# Reshaping a minibinder for the chaperone NapD

Our target was NapD from Ferrimonas, a chaperone for periplasmic nitrate reductase. The site was a face of β-strands, rich in valines and edged by charged residues, and we began with a three-helix minibinder of 83 residues.

Target sequence: MEHEYHVVSLVVHANPDKHQLVVEQLQQLSGAELVTHTKEHKYVVVIEGSTRQQVLDGIEAVQAMNGIVSTTLAYHQVDQLDSENAA

Starting binder: SEIRELILEAIEELSEIIIELIDAIEEGGASEEEPEEIVESYREAIEEAMEEFRGDREFLRAVVEFFSIYLLFRIAVREYRNQ

Here is the predicted structure of the unmutated complex.
Amino acid sequence: MEHEYHVVSLVVHANPDKHQLVVEQLQQLSGAELVTHTKEHKYVVVIEGSTRQQVLDGIEAVQAMNGIVSTTLAYHQVDQLDSENAA
Amino acid sequence: SEIRELILEAIEELSEIIIELIDAIEEGGASEEEPEEIVESYREAIEEAMEEFRGDREFLRAVVEFFSIYLLFRIAVREYRNQ
């Protein structure tokens, strides 16, 4: 069976008063990484997974976070997983 | 390869520049430059590099982050102009 590596990114707009809460929630979400944010609490979040469903679950988790106003799918790429897939 | 490193450095530098432009827009909207032509001049090269360097996770991440930051910029500009 072939394995795939999924990467998606989201542009996230958050409530300015909840920046710390959003950062903490993102740090707790496995497979997700806060890449950067602006002063106005707009964030770029990357979600990785070995299956489409893992990435979809991550997107839903971000959408449900306390303090997040909106999410927009910015980019999606799928690569074939090679012998380095042990992670 | 030297081409991979050059493209990766350019992408990372553009990402940083675009973040600064977003911050400037959000602080008062005073951005005279729109990076769209610069981004579009790189788009074909980036897409070709993505095919050449398939499986390169670091390169893929940098490209994904770059286009995401550019989308964030376009959103910020639209929001500023609509106010």
């Amino acid at each position: 069976m072939e394995h795939e590596y999924h990467v998606v990114s989201l542009v996230v707009h958050a409530n300015p008063d909840k920046h710390q809460l959003v950062v903490e929630q993102l740090q707790q979400l496995s497979g997700a990484e806060l890449v950067t944010h602006t002063k106005e609490h707009k964030y770029v979040v990357v979600i990785e997974g070995s299956t489409r469903q893992q990435v979809l679950d991550g997107i839903e988790a971000v959408q449900a976070m306390n303090g997040i106003v909106s999410t927009t799918l910015a980019y999606h790429q799928v690569d074939q997983l090679d012998s380095e897939n042990a992670a | 390869s030297e081409i991979r490193e050059l493209i990766l450095e350019a992408i990372e530098e553009l990402s940083e520049i675009i973040i600064e432009l977003i911050d400037a827009i959000e602080e008062g909207g005073a951005s005279e430059e729109e990076p769209e032509e610069i981004v579009e001049s790189y788009r074909e090269a980036i897409e070709e590099a993505m095919e050449e360097f398939r499986g390169d996770r670091e390169f893929l991440r940098a490209v994904v982050e770059f286009f995401s930051i550019y989308l964030l910029f376009r959103i910020a500009v639209r929001e500023y102009r609509n106010q």

Every structure and every effect on binding here was predicted by computer, and none was measured. Each mutant was made from, and compared with, the best design so far, which I will call the baseline.

## L72Q

Seemingly, the L72Q mutant's predicted affinity was far lower than the baseline's. Leu72, on the binder's third helix, had rested against the target's Val11, Thr38 and Lys42. With glutamine there, the binder could not be placed reliably, perhaps because a polar amide suited this largely nonpolar contact poorly.

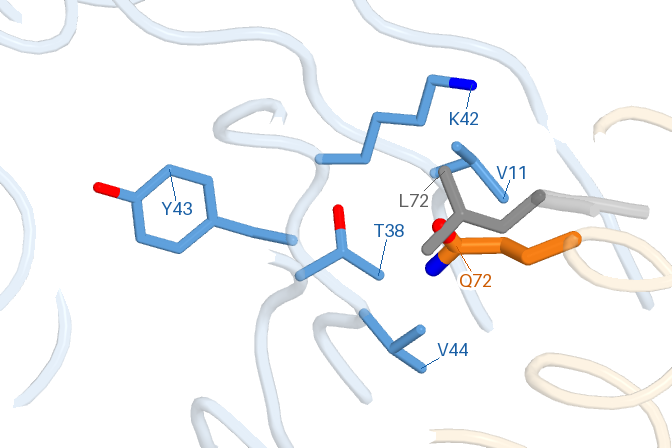
L72Q near target Val11, Thr38 and Lys42, with the old side chain gray, the new one orange and target residues blue. Throughout, dashed lines are the polar contacts of just the one model drawn; the discussion ignores those that don't recur across predictions.

## E65R

Had the binder taken on E65R, the predicted result would have been weaker binding. Both side chains touched the target's Val35, so the local contacts did not explain this. Farther away, the binder's Glu26 lost its packing and backbone hydrogen bond with target Glu40.

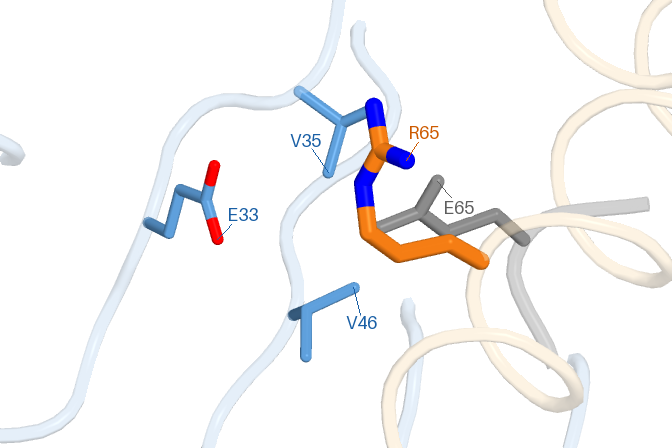
E65R beside target Glu33, Val35 and Val46.

## R61Y

All told, the R61Y mutant was predicted to bind more weakly. The binder's Arg61 had formed salt bridges with target Glu33 and Glu48 while leaning on Val46. Losing that charge pairing may have mattered in this baseline, but the mutant's placement was too uncertain to say.

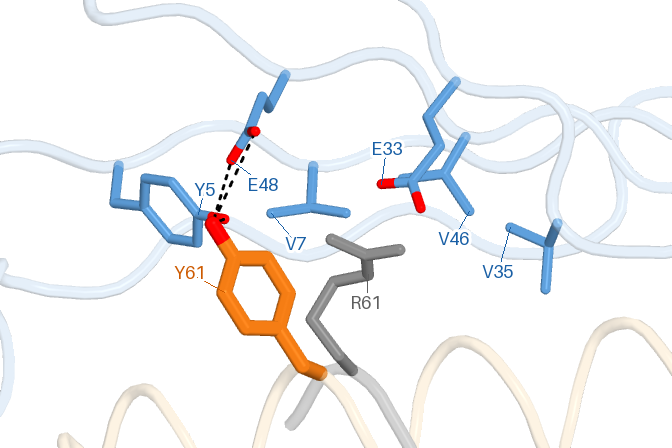
R61Y among target Val7, Glu33, Val46 and Glu48.

## V64M and F67V

With V64M and F67V together, computed affinity appeared lower than the baseline's. The binder's Met64 kept valine's contacts with target Val7, Ser9 and Tyr75 and added Val8, while its Val67 still met target Tyr75. Elsewhere, binder Glu26 lost hydrogen bonds to target Thr38 and Glu40. Neither substitution could be blamed individually.

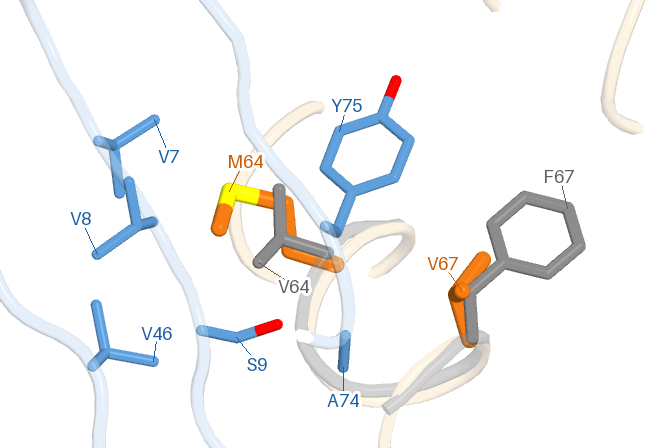
V64M and F67V with target Val7, Val8, Ser9 and Tyr75.

## V64S

Adopting V64S would have meant a loss of predicted binding. The serine still touched target Tyr75, and its backbone hydrogen-bonded to target Ser9, but the contact with target Val7 was gone. I would infer that a small polar group was a poor replacement for valine's hydrophobic packing.

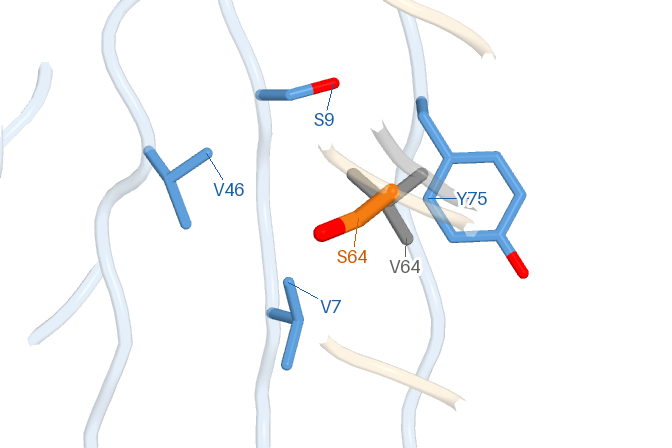
V64S facing target Val7, Ser9 and Tyr75.

## S68G

Overall, the S68G mutant was predicted to bind far more strongly. The binder's Ser68 had hydrogen-bonded to target Ser9 and touched Val44, whereas glycine only grazed that surface. However, binder Val64 now reached target Val8 and made a backbone hydrogen bond to Ser9.

Why might removing a side chain help? Plausibly it let the helix settle closer to the strands, even though binder Glu65 came near the like-charged target Glu33. This mutant became the baseline.

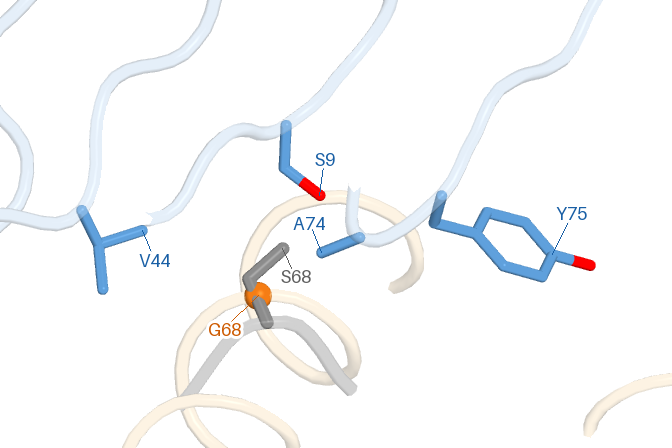
S68G over target Ser9, Val44 and Ala74.

## R57W

The R57W mutant's modelled affinity seemed far below the baseline's. The binder's Arg57 had lain against target Tyr5, and with tryptophan no dependable arrangement emerged. A rigid, bulky ring may have fitted badly, or this acidic end of the site may have favored a positive charge.

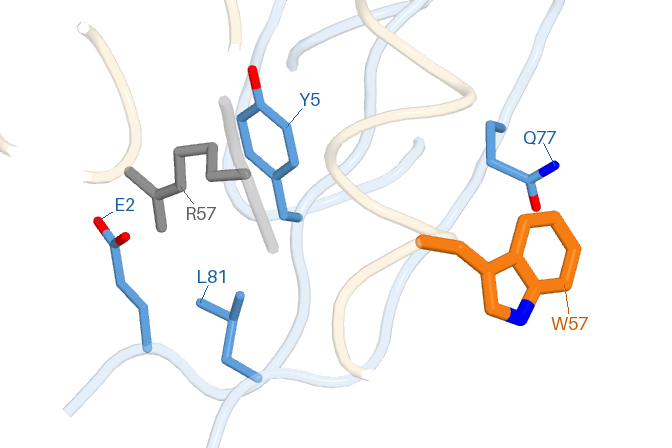
R57W, laid onto the earlier design's pose, near target Glu2, Tyr5, Gln77 and Leu81.

## M50I

Had the binder acquired M50I, predicted binding would have stayed about the same. Met50, on its second helix, had contacted target Tyr75, while isoleucine only brushed Tyr75 and Gln77. That packing apparently contributed little, and the baseline kept methionine.

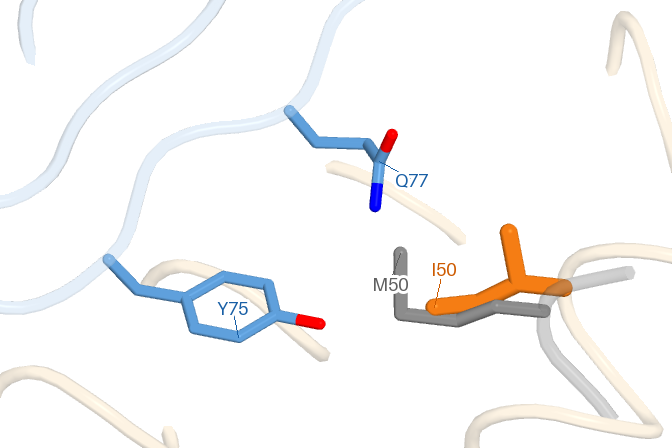
M50I beside target Tyr75 and Gln77.

## F67M

In sum, the F67M mutant was computed to bind more strongly. Methionine, like phenylalanine, lay against target Tyr75, but now binder Glu47 hydrogen-bonded to that tyrosine, and the backbone of binder Gly68 to target Ser9. The more flexible side chain may have given its neighbors room to settle. F67M joined S68G in the baseline.

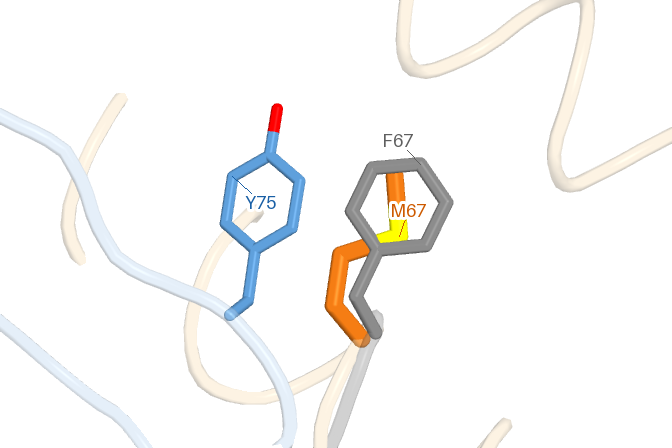
F67M next to target Tyr75.

## I22L

Apparently, I22L left predicted affinity below the baseline's. Ile22, on the binder's first helix, had touched target Thr38, whereas leucine found no lasting partner. The binder also lost the salt bridge from its Glu26 to target Lys42 and the hydrogen bond from its Glu47 to target Tyr75. Since these side chains are isomers, shape probably made the difference.

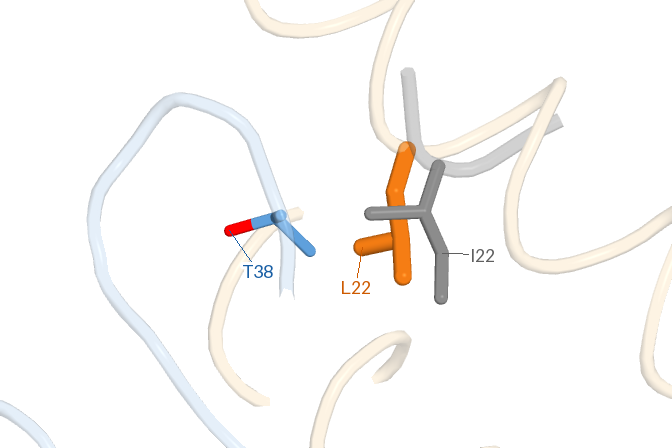
I22L next to target Thr38.

## D23S and R54G

Taking on D23S and R54G would have left expected binding essentially unchanged. The binder's Asp23 had touched target Lys39, and its loop residue Arg54 had hydrogen-bonded to the backbone of target Val78. Neither replacement held a contact, suggesting that these peripheral interactions were dispensable. The pair was not carried forward.

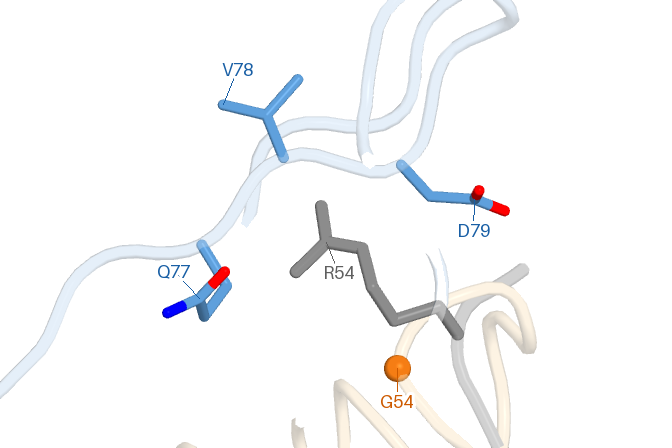
R54G near target Gln77, Val78 and Asp79.

## L71F

All told, the L71F mutant was predicted to bind much like the baseline. Phenylalanine met the same target residues as leucine: Val11, Thr72 and Ala74. The larger ring thus found no new partner, while binder Leu72 lost touch with target Thr38, and binder Ile75 with target Val11. Leucine stayed.

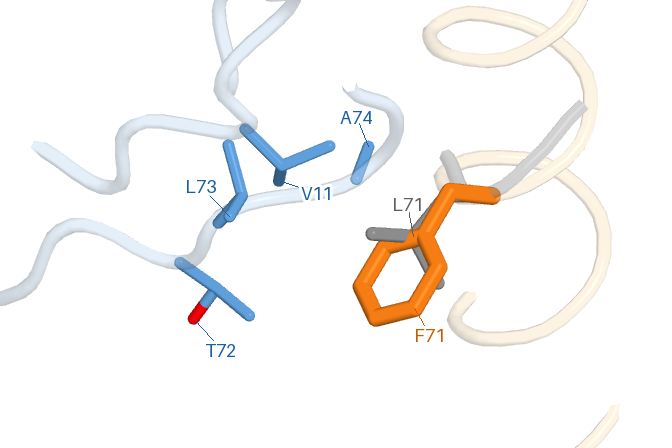
L71F against target Val11, Thr72 and Ala74.

## R54L

The R54L mutant's computed affinity seemed level with the baseline's. Leucine gave up arginine's hydrogen bond to the backbone of target Val78 and only skimmed target Asp79. Again that bond looked expendable, and the baseline stood.

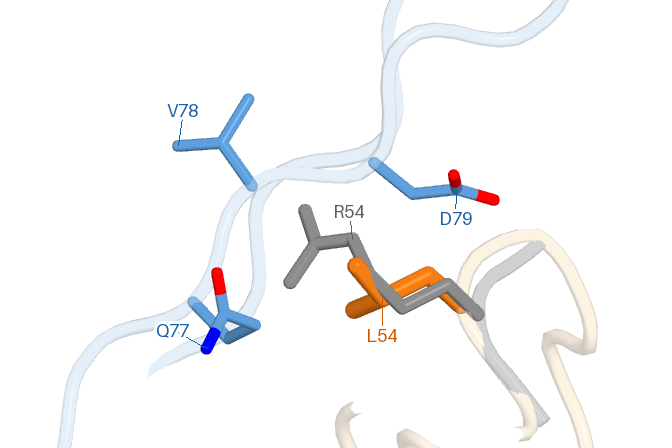
R54L near target Gln77, Val78 and Asp79.

## I75A

Had the binder taken on I75A, modelled binding would have weakened. Its Ile75 had rested on target Val11, which alanine was presumably too short to reach. A new hydrogen bond from binder Asp23 to the backbone of target Lys39 apparently did not compensate.

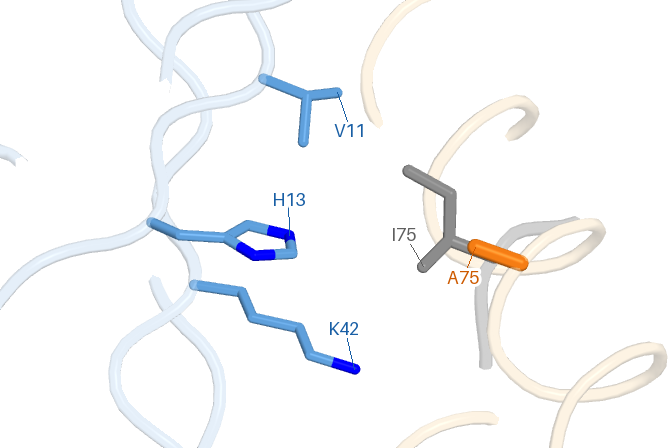
I75A with target Val11, His13 and Lys42.

## G55H and R61Y

Altogether, the mutant with G55H and R61Y was predicted to bind more strongly. In the binder's loop, Gly55 had offered target Asp79 a backbone hydrogen bond; histidine both hydrogen-bonded to that aspartate and nestled against it. Binder Tyr61 gave up arginine's salt bridges, lying across target Val7, Val46 and Glu48 and hydrogen-bonding to Glu33. Binder Arg57 also gained a salt bridge to target Asp79.

You will remember that R61Y alone had lowered predicted affinity. This time the binder also carried His55, Met67 and Gly68, so either the tyrosine suited its new setting or the histidine outweighed its cost. We could not separate the two substitutions, and both entered the baseline.

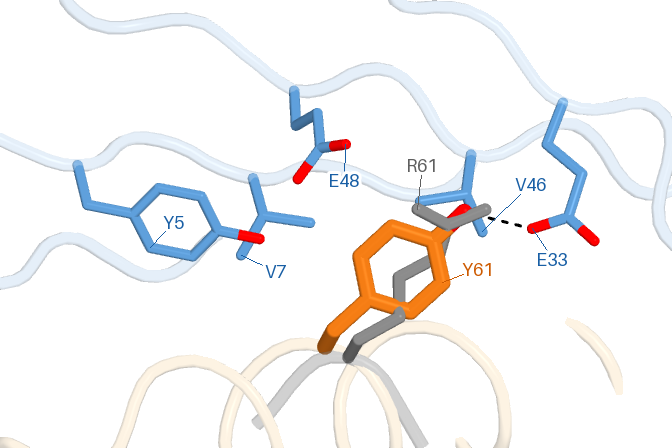
R61Y amid target Val7, Glu33, Val46 and Glu48.

## E20G

Seemingly, the E20G mutant's predicted affinity was about the same as the baseline's. Neither glutamate nor glycine at this first-helix position held any persistent contact with the target, which probably explained the indifference. The substitution was not kept.

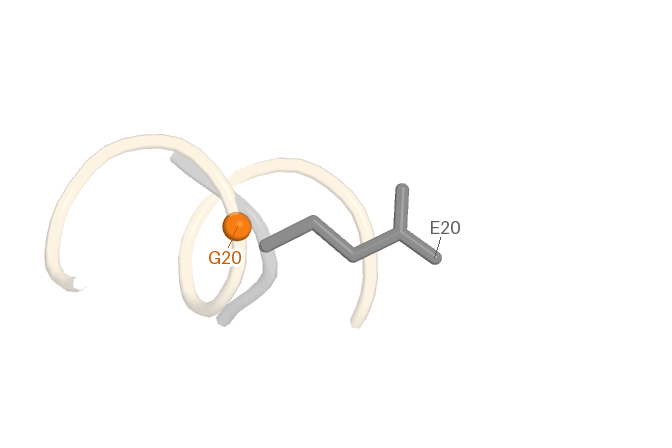
E20G, with no target residue close enough to be drawn.

## What NapD asked of a binder

The best design carried G55H, R61Y, F67M and S68G. Its interface was modelled with confidence, and its predicted binding was far better than the starting binder's.

Final binder: SEIRELILEAIEELSEIIIELIDAIEEGGASEEEPEEIVESYREAIEEAMEEFRHDREFLYAVVEFMGIYLLFRIAVREYRNQ

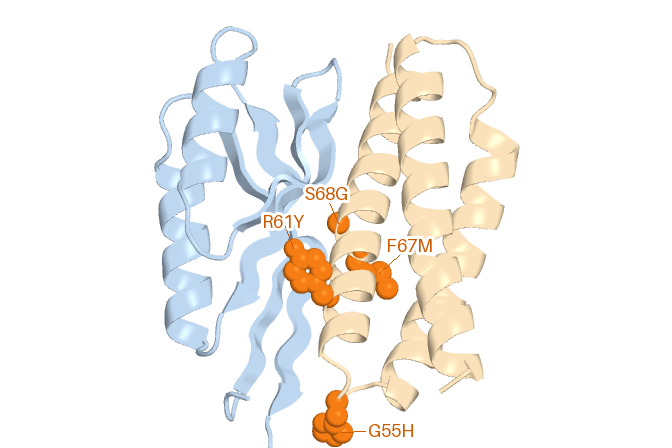
The whole final complex, with the target pale blue, the binder pale orange and side chains that differ from the start as orange spheres.

So what did the predictions favor? Above all, they favored the binder's third helix lying close along the target's strands, with glycine at binder position 68, opposite target Ser9. Around it they preferred medium-sized hydrophobic side chains: binder Val64 over target Val7, binder Met67 against target Tyr75, and binder Leu72 and Ile75 on target Val11. Binder position 71 accepted leucine or phenylalanine, while position 22 did better with isoleucine than leucine.

Along the target's acidic edge, the favored binder combination was His55 and Arg57 at target Asp79, together with Tyr61 reaching target Glu33. Binder positions 20, 23, 50 and 54 tolerated the changes tried.

The predictions argued most strongly against giving the binder glutamine at 72 or tryptophan at 57, and also against serine at 64, arginine at 65 and alanine at 75. They favored keeping the target's valines covered with nonpolar side chains, and leaving room where the helix passed over its Ser9.